Designing a minibinder against a Xanthomonadaceae PilZ domain-containing protein

This site on a PilZ domain-containing protein from Xanthomonadaceae mixes hydrophobic side chains with carboxylates and exposed backbone groups, mostly on strands. A binder must cover the nonpolar surface while compensating the polar groups for any water it displaces. All structures and outcomes here are computed, and none rests on a binding measurement.

Target sequence: MNEEFRRVRRRRVSDPVQVVDTMTDTVIGQLSNLSETGMLLIASAPLVEDALYQLRFSLRDAPHHTSPIEVGAHLLWQDRASMPGQTWTGLRFITMLESEMLQLRQWLDSPGGTYE

Starting binder sequence: MTREERERLAARIVDALERDGEEGAARVLAELGLPRSPKVERFIQLLAPVPDPDLPEDERAALRRRRRNSASHFLDFMEKTNPRFREVLRRLER

This is the structural model for those sequences.
């Protein structure tokens, strides 16, 4: 088995996608990129370090249709962005419904993506 | 509520979760004036998953820390938004 092929791709999110903290019902930032296992979030304020969050965001799955994904995530790191009022935040997914995981994989595999 | 008091209450919730599962956490939250509601249920469900019952102690301690940070965040939010919780906190500080 070739372990280097198990690397998870990160796809840039080109549409504006807001991320909601479902425990507070507030938008906490915009989604920058996604993989099967995590996200980079640009938050409008620092989040609580090493905390768990229940997040919701919607991804485009057709020209005029988006589908919601809800995920439990662990905040792994955050870094103050060069621009004031922005915080780069890396989160790892810890819970997600299997149907929403399938939607995420389909989105990640859809044509026209820019990968990092 | 001071940060130290919030952290102590967060630890109490997490300790109850570890001992008695979701029902333990729910019981402590209810004693704090946060009875079951959709928001409280979502919070408990965020904390509850145990990836492996045989976790090494260092990983178990890391999970406990993550749970405590999450509970502290929830309590801070609820203090700002829930009058019943604030009333309970005043009584506890006596």
């Amino acid at each position: 088995m070739n372990e280097e092929f198990r690397r998870v791709r990160r796809r840039r999110v080109s549409d504006p996608v807001q991320v909601v903290d479902t425990m507070t019902d507030t938008v906490i930032g915009q989604l920058s990129n996604l993989s099967e296992t995590g996200m980079l979030l640009i938050a409008s304020a620092p989040l609580v370090e090493d905390a768990l969050y229940q997040l919701r965001f919607s991804l485009r799955d057709a020209p005029h249709h988006t589908s919601p994904i809800e995920v439990g995530a662990h905040l792994l790191w955050q870094d103050r962005a060069s621009m004031p009022g922005q915080t780069w935040t890396g989160l790892r997914f810890i819970t997600m419904l299997e149907s929403e995981m399938l939607q995420l994989r389909q989105w990640l595999d859809s044509p026209g993506g820019t990968y990092e | 509520m001071t940060r130290e008091e919030r952290e102590r209450l967060a630890a109490r919730i997490v300790d109850a979760l570890e001992r008695d599962g979701e029902e333990g956490a729910a019981r402590v939250l209810a004693e704090l004036g946060l009875p079951r509601s959709p928001k409280v249920e979502r919070f408990i469900q965020l904390l509850a998953p145990v990836p492996d019952p045989d976790l090494p102690e260092d990983e178990r301690a890391a999970l406990r820390r993550r749970r405590r940070n999450s509970a502290s965040h929830f309590l801070d939010f609820m203090e700002k938004t829930n009058p019943r919780f604030r009333e309970v906190l005043r009584r506890l500080e006596r």

The 94-residue binder meets the site mainly through helices 3 and 4. Every edit is in the binder, and each mutant is made from and compared with the reference, the best design so far.

(1) p.Asn69Trp replaces a helix 4 asparagine that hydrogen-bonds to the backbone of target Glu49 and Asp50 and rests against Ala51. The calculation disfavors it. No reliable pose emerges, probably because the bulky indole cannot reproduce the amide's close backbone bonds.

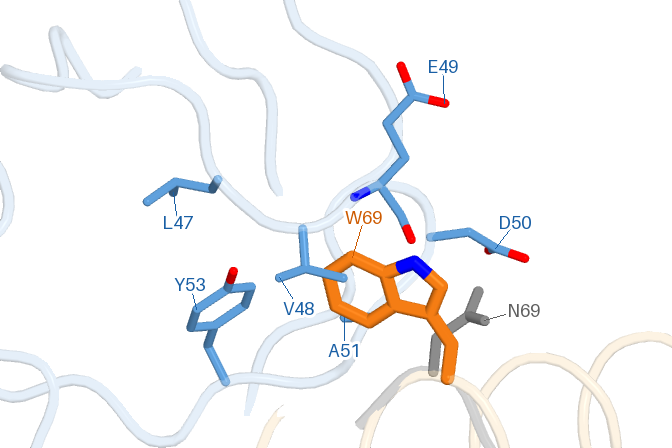
p.Asn69Trp is laid onto the reference pose, with the old side chain gray, the new one orange and target residues, including Glu49, Asp50 and Ala51, blue. Here and below, any dashes link polar atoms that lie close in one sampled model; the description keeps to bonds found in a majority of the models.

(2) p.Pro49Met changes a loop proline that only grazes target Thr95. The edit is computed to be favorable and enters the reference. Methionine reaches target Leu52, Gly72 and Thr95, plausibly filling unused space. Binder Arg42 also gains a hydrogen bond to the target Thr22 backbone, while binder Arg66 gains a salt bridge to target Asp50 and a hydrogen bond to His74.

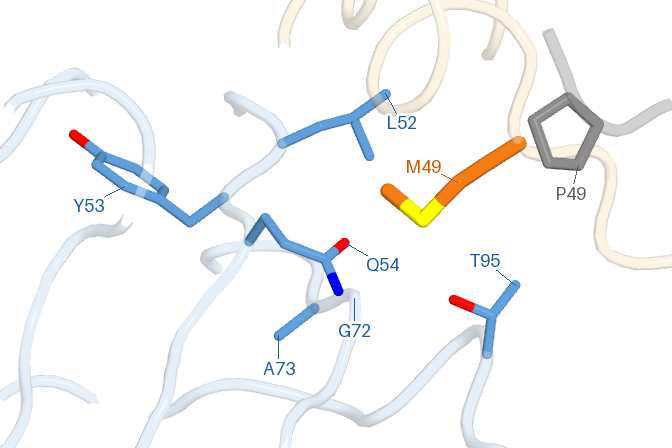
p.Pro49Met is shown with target Leu52, Gly72 and Thr95.

(3) p.Phe77Arg exchanges a helix 4 ring lying against target Thr24. This mutant is expected to be a weaker binder. Arginine keeps that contact and pairs with target Asp21, but the pose shifts, and binder Arg42 trades its backbone bond for a salt bridge to target Glu70. The rearrangement may cost more than the new ion pairs return.

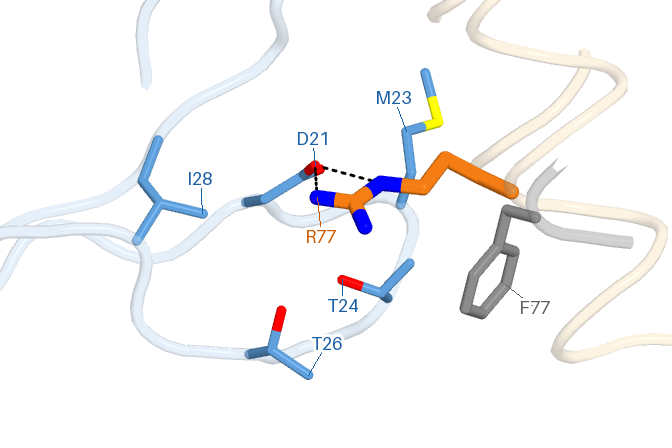
p.Phe77Arg is shown with target Asp21 and Thr24.

(4) p.Met49Gln alters the loop residue covering target Leu52, Gly72 and Thr95. The calculation finds little difference, and methionine stays. Glutamine still touches Thr95 and hydrogen-bonds to it and to target Gln54, so polar bonds may offset the lost packing.

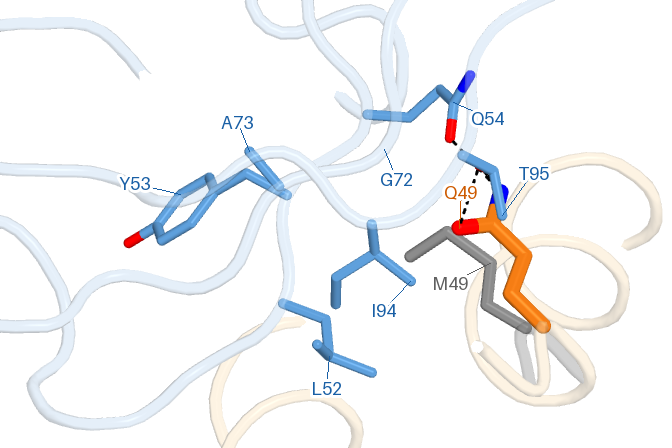
p.Met49Gln is shown with target Gln54 and Thr95.

(5) p.Ser70Arg replaces a helix 4 serine hydrogen-bonded to the backbone of target Leu52. It is strongly disfavored by the calculation. The binder cannot be placed with confidence, suggesting that a space suited to a hydroxyl cannot hold arginine.

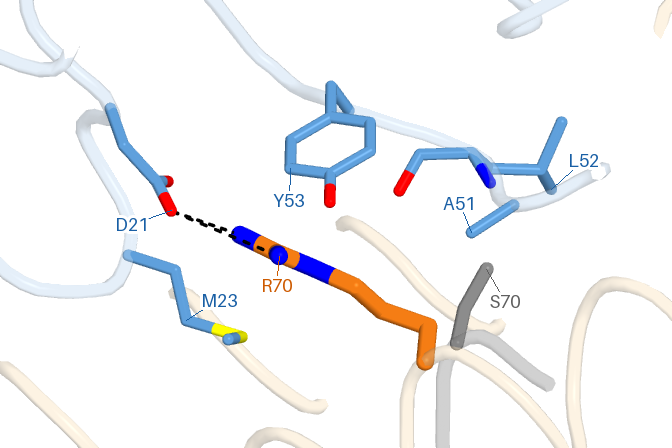
p.Ser70Arg is shown with target Ala51, Leu52 and Tyr53.

(6) p.Leu46Tyr changes a helix 3 leucine nestled among target Met23, Leu52, Tyr53 and Gln54. A much weaker binder is expected. The model settles on no dependable pose, perhaps because the longer, rigid ring overfills this patch.

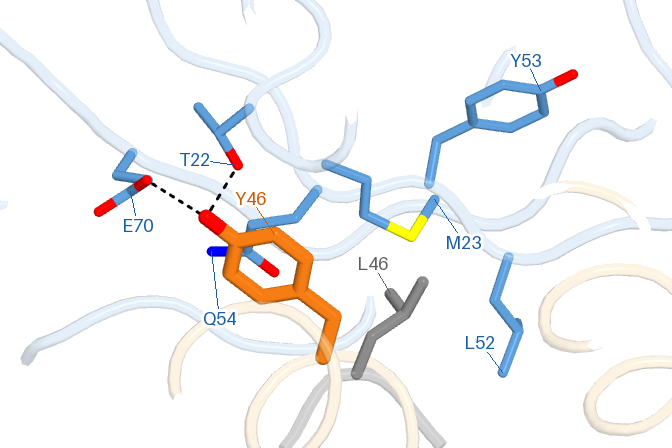
p.Leu46Tyr is shown with target Met23, Leu52, Tyr53 and Gln54.

(7) p.Arg67Leu affects a helix 4 arginine in marginal contact with target Leu52. The edit is computed to be unfavorable. Leucine is equally peripheral, so local contacts do not explain the result. The effect may be indirect: binder Phe43 and Phe74 lose contact with target Met23, although binder His73 gains a hydrogen bond to target Asp21.

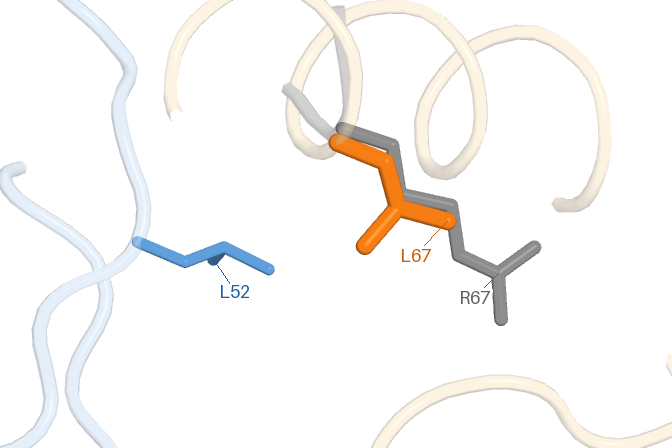
p.Arg67Leu is shown with target Leu52.

(8) p.Leu46Glu substitutes the leucine seated against target Met23 and Leu52 through Gln54. The calculation disfavors this heavily. No convincing pose is found, and burying a carboxylate against largely nonpolar surface is the likely penalty.

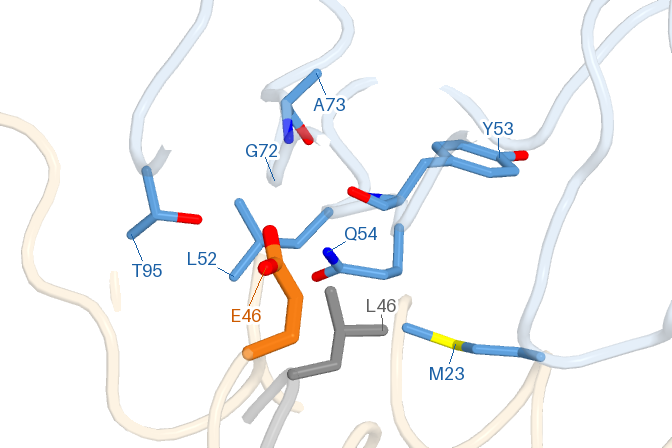
p.Leu46Glu is shown with target Met23, Leu52 and Tyr53.

(9) p.Arg65Glu reverses the charge of a helix 4 residue salt-bridged to target Asp50. The mutant is expected to bind more weakly. Glutamate makes no lasting target contact, consistent with the loss of a useful charge pair.

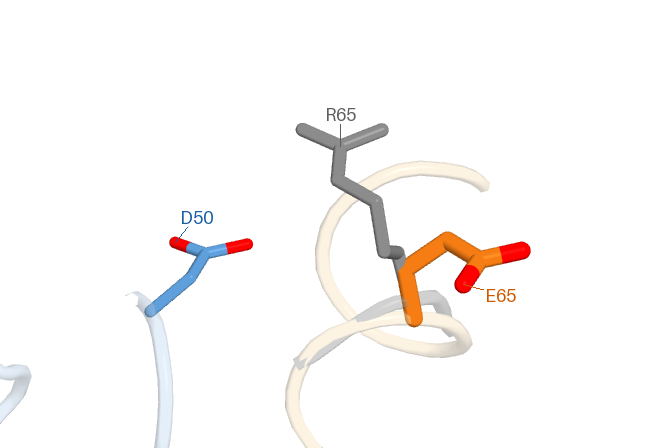
p.Arg65Glu is shown with target Asp50.

(10) p.His73Tyr replaces a helix 4 histidine resting on target Val48. Favored by the calculation, this mutant becomes the reference. Tyrosine keeps that contact, adds packing against target Tyr53 and hydrogen-bonds to target Asp21. Either broader nonpolar coverage or the new bond could account for the gain.

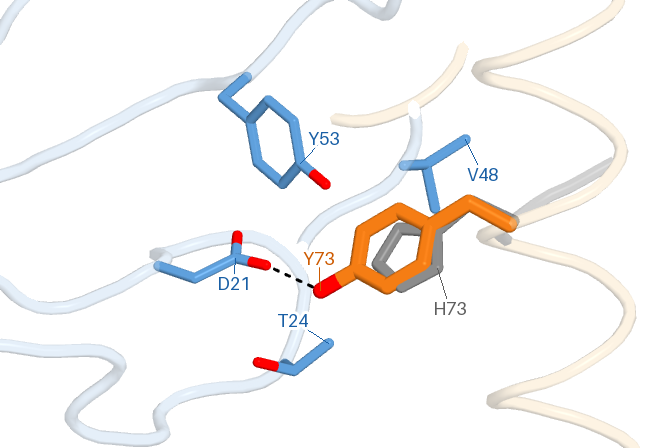
p.His73Tyr is shown with target Asp21, Val48 and Tyr53.

(11) p.Met49Phe exchanges the loop methionine lying across target Leu52, Gly72 and Thr95. It is computed to be highly unfavorable. The ring sits on target Ile94 and Thr95 instead. Binder Arg66 loses its bonds to target Asp50 and His74, and binder Asn69 loses its bond to the Asp50 backbone, suggesting that rigid bulk here disturbs helix 4.

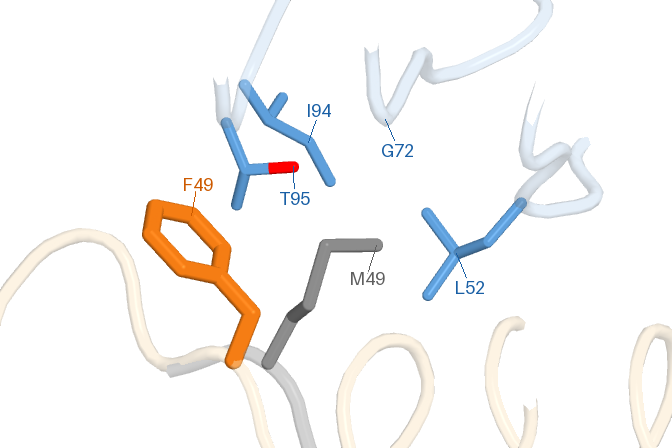
p.Met49Phe is shown with target Leu52, Gly72, Ile94 and Thr95.

(12) p.Arg65Tyr changes the arginine paired with target Asp50. The calculation disfavors the mutant. Tyrosine leans against Asp50 without a salt bridge. Together with mutant 9, this suggests that the position benefits from positive charge.

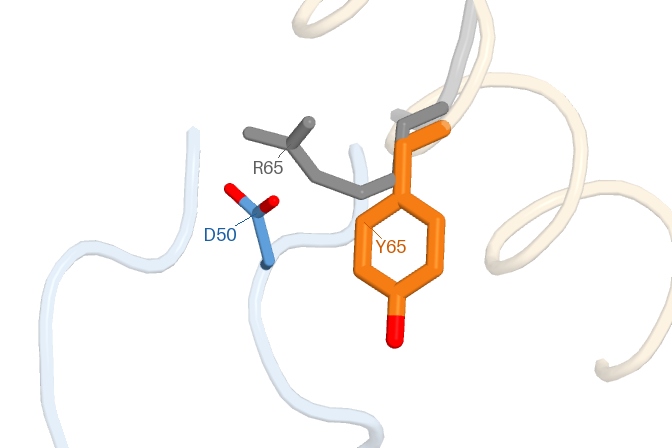
p.Arg65Tyr is shown with target Asp50.

(13) p.Arg66Glu alters a helix 4 arginine that lies against target Asp50 and His74, salt-bridging the first and hydrogen-bonding to the second, close to the like charge of target Arg92. The result is expected to be a far weaker binder. Glutamate keeps the packing and the His74 bond and adds target Leu52, while binder Tyr73 reaches target Met23. An acid beside Asp50, in place of a salt bridge, probably outweighs these additions.

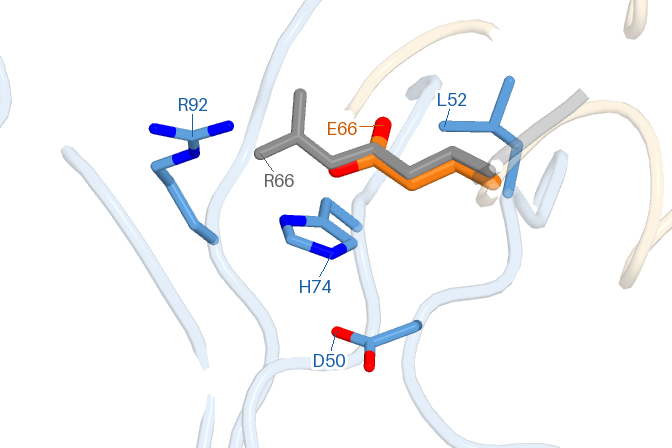
p.Arg66Glu is shown with target Asp50, His74 and Arg92.

(14) p.Arg42Tyr replaces a helix 3 arginine that now rests on target Met23. The edit is computed to be unfavorable. Tyrosine contacts target Thr22 and Gln54 and hydrogen-bonds to target Glu70. The cost may lie elsewhere: binder Lys39 and Arg65 lose their salt bridges to target Asp25 and Asp50, and binder Leu46 leaves Met23.

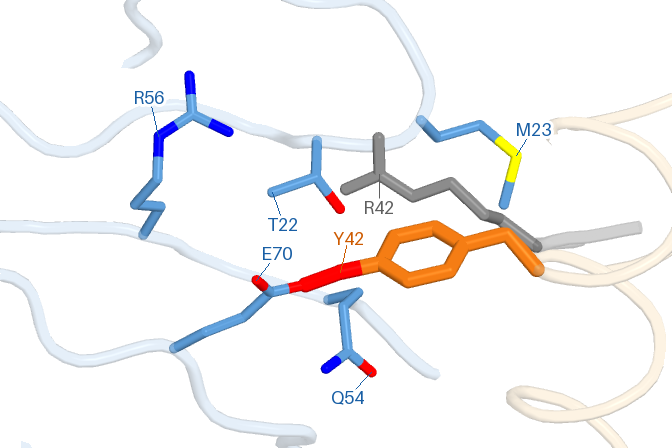
p.Arg42Tyr is shown with target Thr22, Met23, Gln54 and Glu70.

(15) p.Arg66Asp exchanges the arginine bonded to target Asp50 and His74 near Arg92. The calculation strongly disfavors it. Aspartate touches target Asp50, Leu52 and His74 and keeps the His74 hydrogen bond, but its charge sits close to that of Asp50, making repulsion the likely cause.

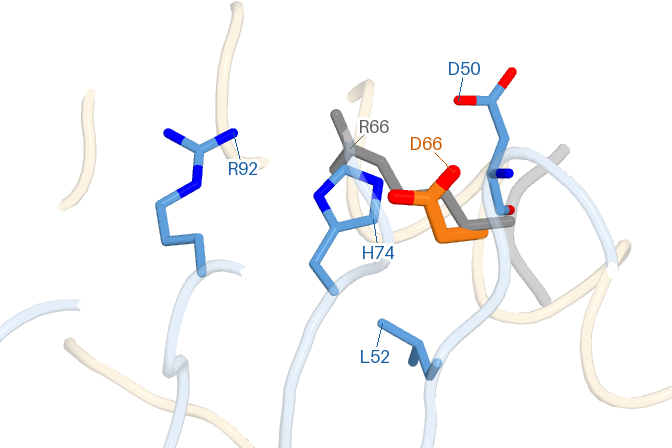
p.Arg66Asp is shown with target Asp50, Leu52 and His74.

(16) p.Arg66Gln changes the same arginine, bonded to target Asp50 and His74 near Arg92. The calculation strongly favors it, and it joins the reference. Glutamine contacts target Asp50, Leu52 and His74 and hydrogen-bonds to His74, while binder Met49 leaves Leu52. Both acids make these same contacts, which points to charge as the difference. A neutral amide presumably escapes repulsion from both Asp50 and Arg92, a benefit worth more than the salt bridge.

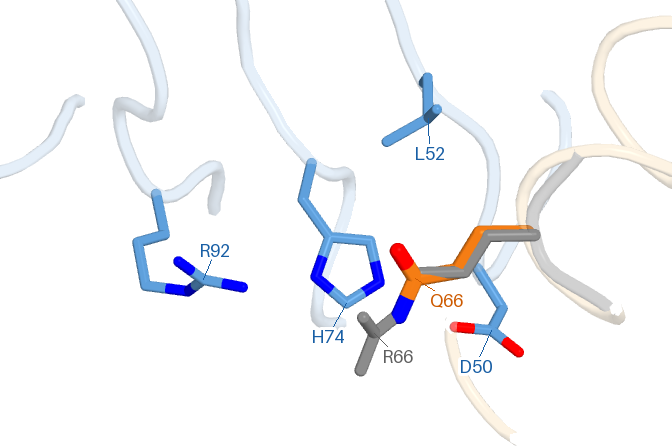
p.Arg66Gln is shown with target Asp50, Leu52, His74 and Arg92.

(17) p.Tyr73Met replaces the tyrosine that hydrogen-bonds to target Asp21 and now touches Thr24 and Val48. Predicted binding is essentially unchanged, so tyrosine stays. Methionine lies against target Val48 and Tyr53, and binder Phe74 gains contact with target Met23. Nonpolar packing can apparently stand in for the hydrogen bond.

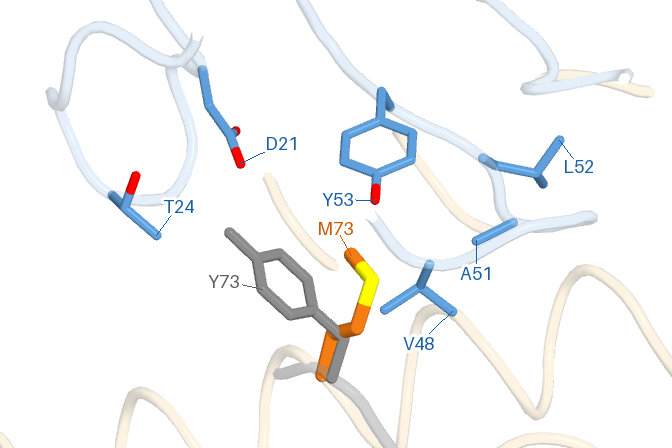
p.Tyr73Met is shown with target Asp21, Val48 and Tyr53.

(18) p.Ala62Arg lengthens a helix 4 residue with no persistent target contact. The edit is computed to be very unfavorable. Arginine forms a salt bridge with target Asp50, to which binder Gln66 also gains a hydrogen bond, but binder Leu46 and Val50 lose contact with target Gln54 and Ile94, respectively. That lost packing may contribute, though it does not clearly explain so large an effect.

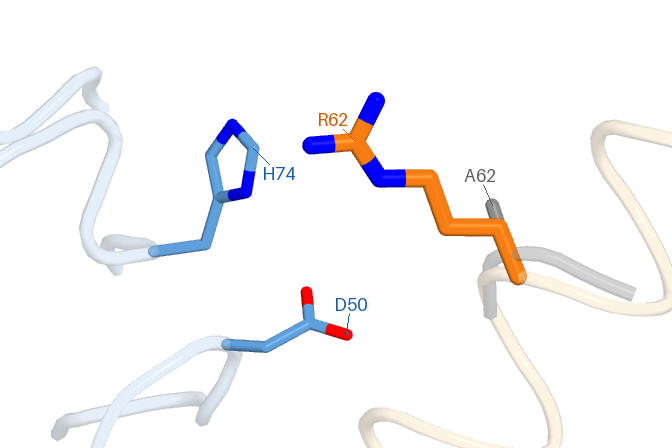
p.Ala62Arg is shown with target Asp50 and His74.

The best design overall is mutant 16, p.Pro49Met + p.His73Tyr + p.Arg66Gln. Its interface is modelled with confidence, and it is expected to be a much stronger binder than the starting design.

Final binder sequence: MTREERERLAARIVDALERDGEEGAARVLAELGLPRSPKVERFIQLLAMVPDPDLPEDERAALRRQRRNSASYFLDFMEKTNPRFREVLRRLER

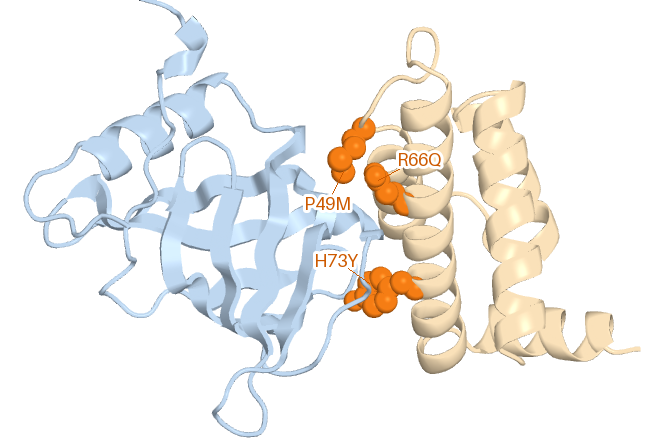
The final complex shows the target in pale blue and the binder in pale orange, with side chains that differ from the start as orange spheres.

The predictions favor a binder that combines snug packing with hydrogen bonds to the target backbone. Binder Leu46 covers target Met23 and Leu52 through Gln54, while the compact, polar binder residues Asn69 and Ser70 bond to the backbone of target Glu49, Asp50 and Leu52. Around them, the binder does best with flexible methionine or glutamine at position 49, tyrosine or methionine at 73, and phenylalanine retained at 77.

The preferred charge depends on location. Binder position 65 favors arginine paired with target Asp50, whereas position 66, near both target Asp50 and Arg92, favors neutral glutamine. Binder Lys39 pairs with target Asp25 but is never varied. The calculations argue against acids at binder positions 46, 65 and 66, against the bulky replacements tried at 46, 49, 69 and 70, and for keeping arginine at 67. New polar bonds from positions 42, 62 and 77 are also disfavored here, each coming at the expense of existing contacts.